# Nanobody design against a Listeria acylphosphatase

This site on acylphosphatase from Listeria monocytogenes serotype 4b posed a mixed chemical problem. It consisted largely of β-strands, with aromatic and aliphatic side chains lying among charged ones, so a binder had to cover greasy patches while satisfying the polar groups beside them.

Target sequence: MARDTAILRVTGFVQGVGFRYTTKHVAYKYDISGTVKNLDDGSVEIHAIAEEENLNKFIDAIKKGPSPGCRIEHVYIYKGAPVEERKTFDIVY

Starting nanobody (VHH): QLQLVESGGGLVQAGGSLRLSCTASGRADSMGWFRQGPGKEREFVALIFVSDGSTYYADSVKGRFTISRDNAKNTLYLQMNSLKSEDTAVYYCAAENRESGSSDGFSYWGKGTRVTVSS

Computed backbone of the complex, before any changes:
């Protein structure tokens, strides 16, 4: 099965509110590999690899706000952008 | 509404170089290049984030193409070196900002500029 990739940048009130940890749980649910990282400008960057249907479900979950404590201002979504191959989904620093 | 105008396309021999330009009418938070070859689906080429300058490239162009941006001129560039016949395509400038609303990918697209690489 072909696996698709995406880079997401999420802005808003998304750091210090459990967003990265909840994103990891959502990634597990949809069999997503990749990473999530807080950026210095207050945004969060997600790299994701999955089968197309699961990737789309993951993106939809992120857009809705996976954590009740976060407030999403905007999600920049770049399907097809290169993402390093991984077997796990990790919080990185 | 953000408008994007590409230029710089043309005919070039294999091994040659071209530089594409794209002028944006307003603020972009990210910009990129895509291309569509004859009979093929449109494909990702390169992406740059304006806030931190981070760049990402398709494997097929990495090391040969360089995306860059002149913030003062609000202009995106694609420097294409060591061109191959498979690089023949219409190249599209794309952009995204917070004003476009939520979407899967770039919300604003140029009309494209044609690049033909002859052998």
């Amino acid at each position: 099965m072909a696996r698709d990739t995406a880079i997401l940048r999420v802005t808003g009130f998304v750091q210090g509110v459990g967003f990265r940890y909840t994103t990891k749980h959502v990634a597990y649910k949809y069999d997503i590999s990749g990473t999530v990282k807080n950026l210095d400008d207050g945004s969060v960057e997600i790299h994701a690899i999955a089968e197309e249907e699961n990737l789309n479900k993951f993106i939809d979950a992120i857009k809705k706000g996976p954590s009740p404590g976060c407030r999403i201002e905007h999600v920049y979504i770049y399907k097809g952008a290169p993402v390093e191959e991984r077997k796990t989904f990790d919080i990185v620093y | 509404q953000l408008q994007l105008v590409e230029s710089g396309g043309g005919l070039v021999q294999a091994g040659g170089s071209l530089r594409l330009s794209c002028t944006a009418s307003g603020r972009a938070d990210s910009m990129g290049w895509f291309r569509q070859g004859p009979g093929k689906e449109r494909e990702f080429v390169a992406l740059i984030f304006v806030s931190d300058g981070s760049t990402y490239y398709a494997d097929s162009v990495k090391g040969r193409f360089t995306i860059s941006r002149d913030n003062a001129k609000n202009t995106l560039y694609l420097q294409m070196n060591s061109l191959k016949s498979e690089d023949t395509a219409v190249y599209y400038c794309a952009a995204e900002n917070r004003e476009s609303g939520s979407s899967d990918g770039f919300s604003y697209w140029g009309k494209g500029t044609r690049v033909t690489v002859s052998s």

The structures and binding changes were computed for each variant, not measured. Residues are numbered sequentially along each chain, without an antibody scheme. Each design was made from the best one so far, called the parent sequence.

## 1. E96->L

Binder E96 rested against the target's strand residue Y76. Introduced into the parent sequence, E96->L produced a loss in predicted binding and was dropped.

Leucine still lay against Y76, and binder residues 99, 101 and 102 gained contacts with target H74 or K63. The contacts did not explain the loss, though the position may prefer a polar tip.

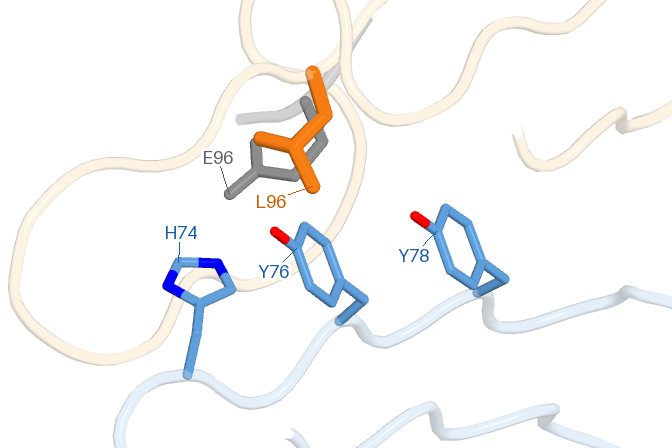
E96->L near target H74, Y76 and Y78, with the old side chain gray, the new one orange and target residues blue. Each close-up shows one of several predicted models, with close polar atoms joined by dashes; the text counts only contacts that most of the models share.

## 2. D104->E

Binder D104 formed a salt bridge with K63, on a target helix. Carrying D104->E, the binder was predicted to bind like the parent sequence, which stayed in place.

The longer acid only grazed target K63, I77 and K79, while binder S103 gained a backbone-to-backbone hydrogen bond with I77. That bond may have offset the lost salt bridge.

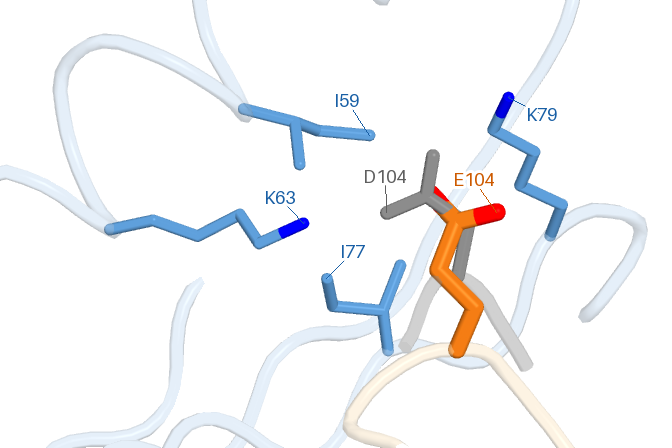
D104->E beside target I59, K63, I77 and K79.

## 3. D104->Y

The same aspartate, paired with target K63, was next replaced by an aromatic residue. The D104->Y swap seemed to help predicted binding and was carried forward.

Tyrosine gave up the salt bridge and lay against target I77. Binder S103 also settled against I77 and hydrogen-bonded to the backbones of target V75 and I77. Covering this hydrophobic strand residue and pairing with the strand were probably worth more than an exposed charge pair.

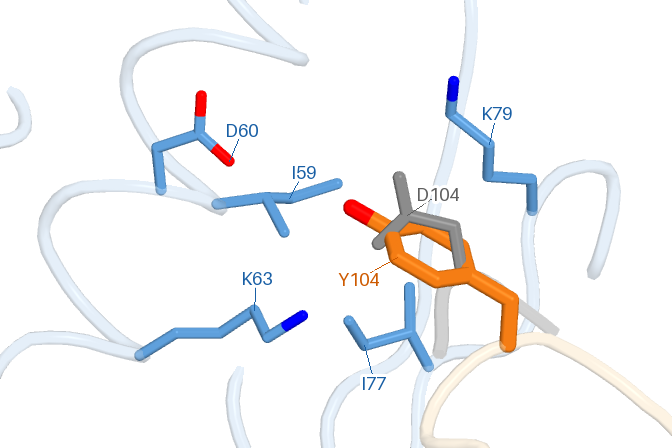
D104->Y beside target I59, D60, K63, I77 and K79.

## 4. S54->R

Binder S54 made only glancing contact with target R9. Predicted binding for S54->R was likely weaker than that of the parent sequence, so serine stayed.

Arginine reached target L39 but brought its positive charge close to target R9 and K37, while binder D52 ended up near another acid, target D41. Repulsion plausibly outweighed the added packing, and contacts with target I7, H47 and H74 were lost as well.

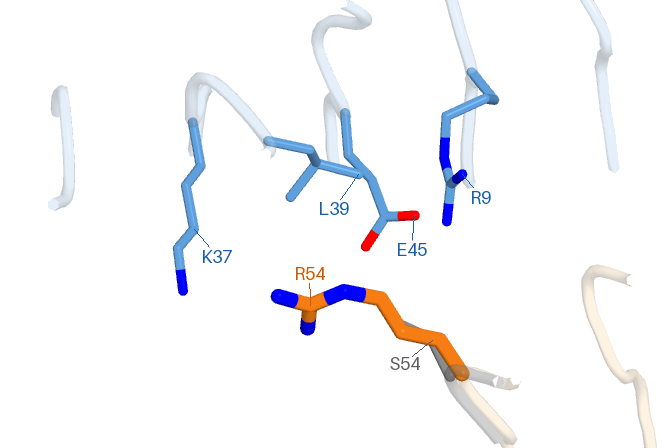
S54->R among target R9, K37, L39 and E45.

## 5. R98->G

Binder R98 formed a salt bridge with target E73 and leaned on H74. With R98->G in place, the binder appeared to underperform the parent sequence in the predictions, and the swap was set aside.

Glycine scarcely reached target H74 and Y76. Losing the charge pair and the packing was a likely cause, and glycine may also have loosened the binder's loop.

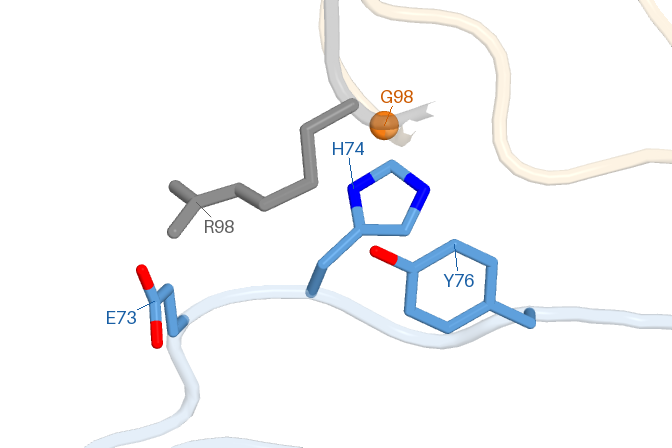
R98->G near target E73, H74 and Y76.

## 6. S103->P + Y104->S

Binder S103 hydrogen-bonded to the target backbone at V75 and I77, and both it and Y104 lay against I77. Introduced into the parent sequence, S103->P + Y104->S produced a large loss in predicted binding, and neither swap was kept.

No reliable bound arrangement emerged. Proline lacks the backbone NH used in strand pairing, and serine cannot replace a ring's packing, but this design alone could not separate the two effects.

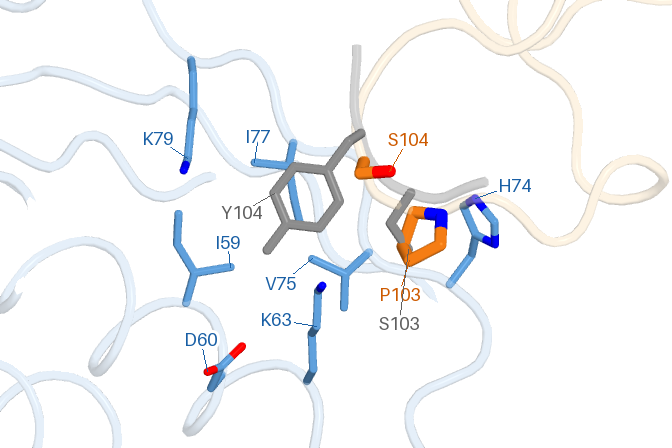
S103->P + Y104->S with target K63, H74, V75, I77 and nearby residues.

## 7. S102->Y + S103->W

Binder S102 made a backbone hydrogen bond to target H74, while S103 held target V75 and I77. Carrying S102->Y + S103->W, the binder was predicted to bind worse than the parent sequence, and the pair was dropped.

Y102 lost the hydrogen bond and hardly met H74. W103 kept the backbone bond to I77, hydrogen-bonded to H74 and spread over target K63, H74 and V75. The added contacts did not yield a net gain, and neither swap could be blamed from this design alone.

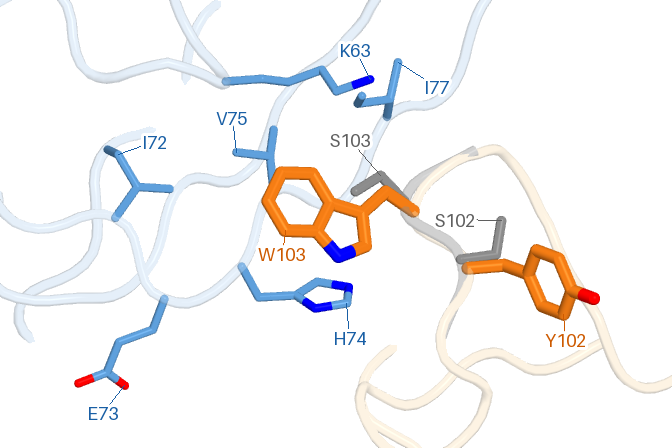
S102->Y + S103->W near target K63, I72, E73, H74, V75 and I77.

## 8. R98->Y

This swap put a ring in place of the binder arginine that engaged target E73 and H74. R98->Y seemed to hurt predicted binding severely and was discarded.

The binder could not be placed on the target with confidence. Tyrosine, like glycine, removed the positive charge, and its larger penalty suggested that a rigid ring also fitted poorly where a flexible chain had been.

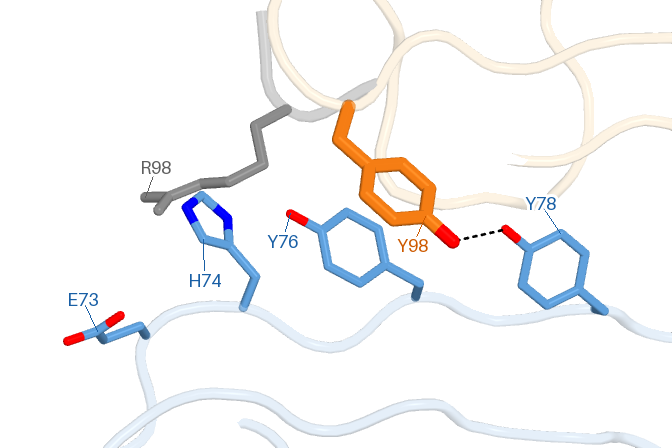
R98->Y with target E73, H74, Y76 and Y78.

## 9. D29->M

Binder D29 both touched and hydrogen-bonded to target Y76. Computed binding for D29->M was likely worse than that of the parent sequence, which was retained.

Methionine preserved the packing but not the hydrogen bond, and the salt bridge from binder R98 to target E73 also disappeared. These polar losses may have accounted for the decline, along with binder D52 approaching the like-charged target D41.

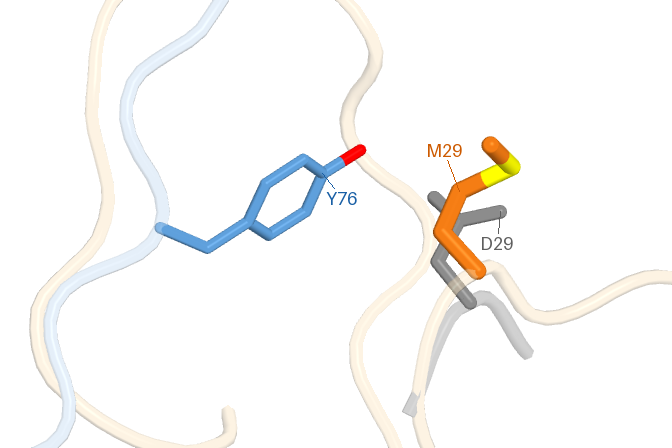
D29->M beside target Y76.

## 10. F49->Y + R98->I

Binder F49 lay across target I7, R9 and Y78, and binder R98 engaged E73 and H74. With F49->Y + R98->I in place, the binder appeared to fall far short of the parent sequence in predicted binding. Both swaps were dropped.

The complex was too uncertain to interpret. Earlier losses at position 98 made the isoleucine a reasonable suspect, but the added hydroxyl at 49 was never tested alone.

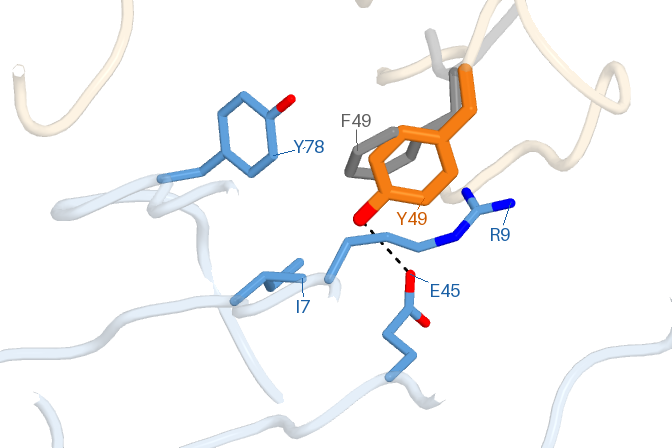
F49->Y among target I7, R9, E45 and Y78.

## 11. S103->P

Binder S103, bonded to the target backbone at V75 and I77, was now changed by itself. Introduced into the parent sequence, S103->P produced a steep drop in predicted binding and was not kept.

The binder had no dependable placement. Proline alone was thus enough to cause a loss like that of design 6, probably because it cannot donate a backbone hydrogen bond and restricts the loop's shape.

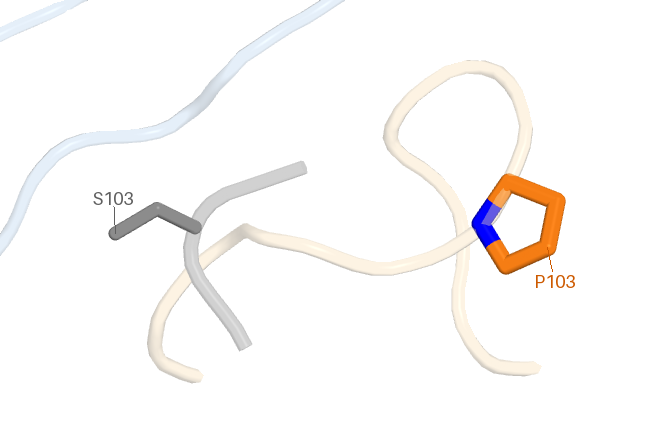
S103->P, with the earlier binder laid onto the new pose.

## 12. L47->F

Binder L47 sat against target Y78. Carrying L47->F, the binder was expected to bind about as well as the parent sequence, so leucine remained.

Phenylalanine kept Y78 and reached the target's loop residue A81. However, binder F44, F49 and Y56 lost contact with target A81, I7 and H47, respectively. The larger ring apparently redistributed packing without adding to it.

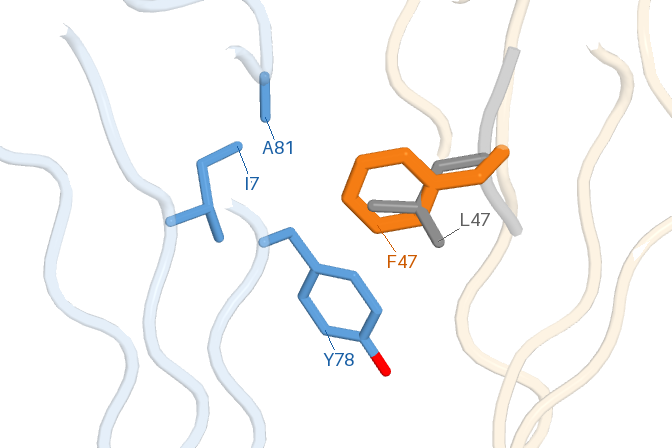
L47->F near target I7, Y78 and A81.

## 13. S103->W

Binder S103, lying along target V75 and I77, was exchanged for the largest side chain. The S103->W swap seemed to improve predicted binding and joined the parent sequence.

Tryptophan retained the backbone bond to I77, covered target K63, I72, H74 and V75, and hydrogen-bonded to H74. Binder Y104 added packing with target I59 and K79 and a hydrogen bond to K63. Wider coverage with intact strand pairing probably explained the gain, which also pointed to S102->Y as the liability in design 7.

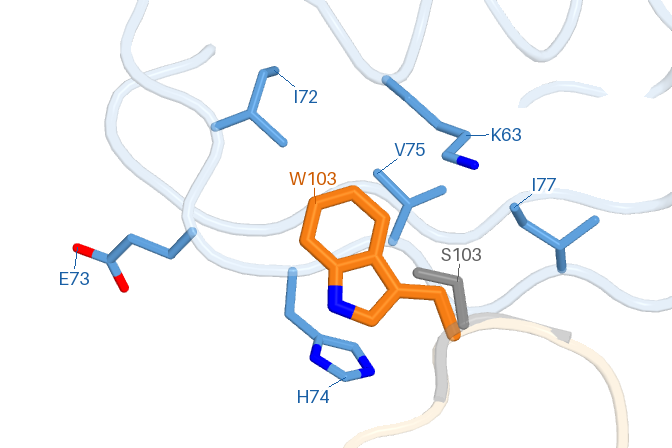
S103->W with target K63, I72, E73, H74, V75 and I77.

## 14. N97->V + W103->V

Binder N97 only brushed target Y76, whereas W103 spanned K63, I72, H74 and V75 and paired with I77. Predicted binding for N97->V + W103->V was likely far worse than that of the parent sequence, and the pair was rejected.

No trustworthy complex was obtained. Two β-branched residues may have distorted the loop, or valine may have been a poor substitute for the indole, but the swaps were not tested separately.

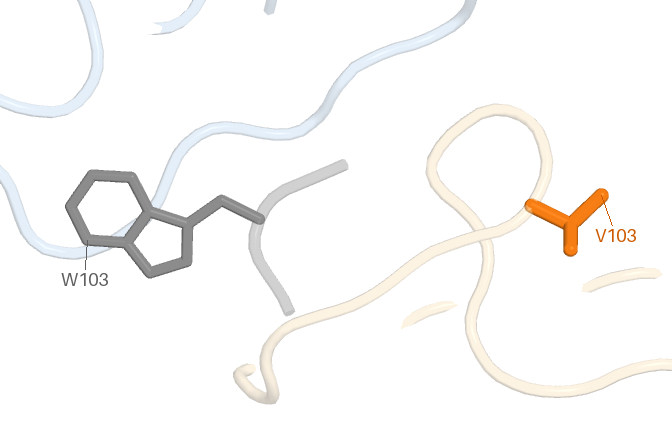
W103->V, with the earlier binder laid onto the new pose.

## 15. S30->A

Binder S30 hydrogen-bonded to target Y78. With S30->A in place, the binder appeared to trail the parent sequence by a wide margin in predicted binding, so serine was retained.

The binder's position became uncertain. Since alanine differs from serine only by the hydroxyl, that group's bond to Y78 was probably an important anchor.

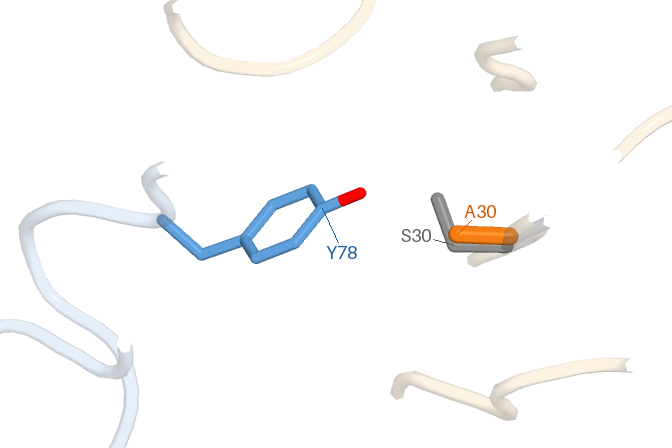
S30->A beside target Y78.

## 16. E96->R + W103->D

Binder E96 touched target Y76, while W103 covered the patch around K63 and H74 and paired with I77. Introduced into the parent sequence, E96->R + W103->D produced a gain in predicted binding, and both swaps were carried forward.

R96 lay against both target Y76 and Y78. D103 gave up the indole's packing but formed a salt bridge with K63 and kept the backbone bond to I77. Binder D29 lost its hold on Y76. Arginine's flat guanidinium group suits aromatic rings and aspartate complements lysine, so either swap, or both, could have driven the gain.

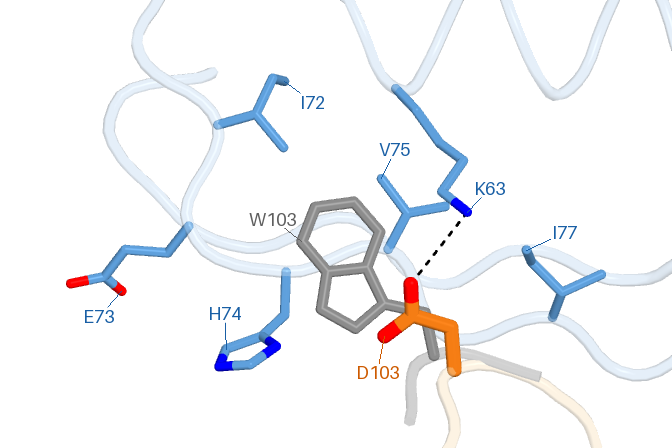
W103->D near target K63, I72, E73, H74, V75 and I77.

## 17. T55->A

Binder T55 had no lasting contact with the target. Carrying T55->A, the binder was predicted to bind slightly better than the parent sequence, and the swap was kept.

Alanine made no consistent contact either, so the interface offered no explanation for this small gain.

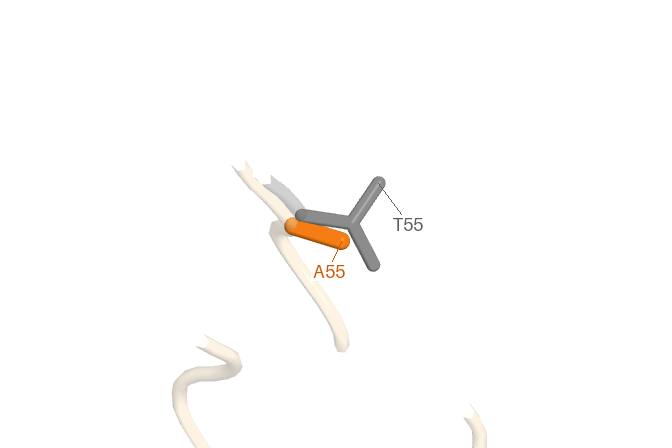
Close-up of T55->A in the binder.

## The final design and what the target wants

Design 17 was the best overall, with a confidently modelled interface and far better predicted binding than the start. Its net changes were T55->A + E96->R + S103->D + D104->Y.

Final sequence: QLQLVESGGGLVQAGGSLRLSCTASGRADSMGWFRQGPGKEREFVALIFVSDGSAYYADSVKGRFTISRDNAKNTLYLQMNSLKSEDTAVYYCAARNRESGSDYGFSYWGKGTRVTVSS

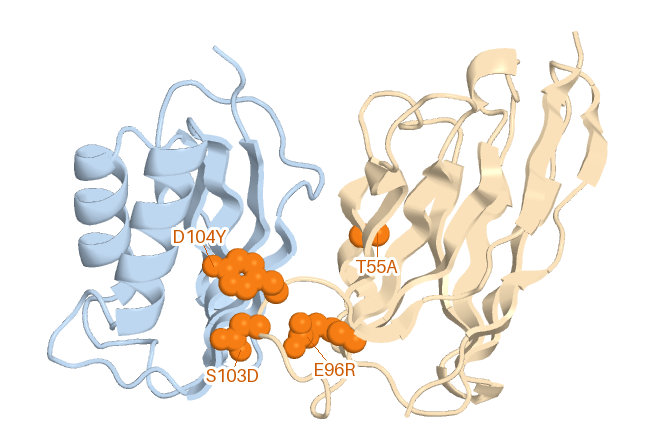
The whole final complex, with the target pale blue, the binder pale orange and side chains that differ from the start as orange spheres.

The predictions favored a binder loop that paired with the backbone of target I77 through residue 103 and G105. Position 103 did well with tryptophan for packing or, alongside R96, with aspartate facing target K63. At 104, a tyrosine covering target I77 and K79 was preferred to an acid.

Target Y78 was the other hub, held by the hydroxyl of binder S30 and surrounded by binder L47, F49, F106 and R96, the last also reaching target Y76. Farther out, binder D52 supplied an acid for target R9, Y56 covered target I7 and H47 while hydrogen-bonding to E45, and F44 lay on the target's G80 to P82 loop. Arginine was favored at binder position 98 in every comparison, although it was not among the final design's main contacts.

The predictions argued against proline at 103, removal of the S30 hydroxyl, and a positive charge at 54 near target R9 and K37. They also disfavored the hydrophobic replacements tried at 29 and 96, and tyrosine at 102 next to W103.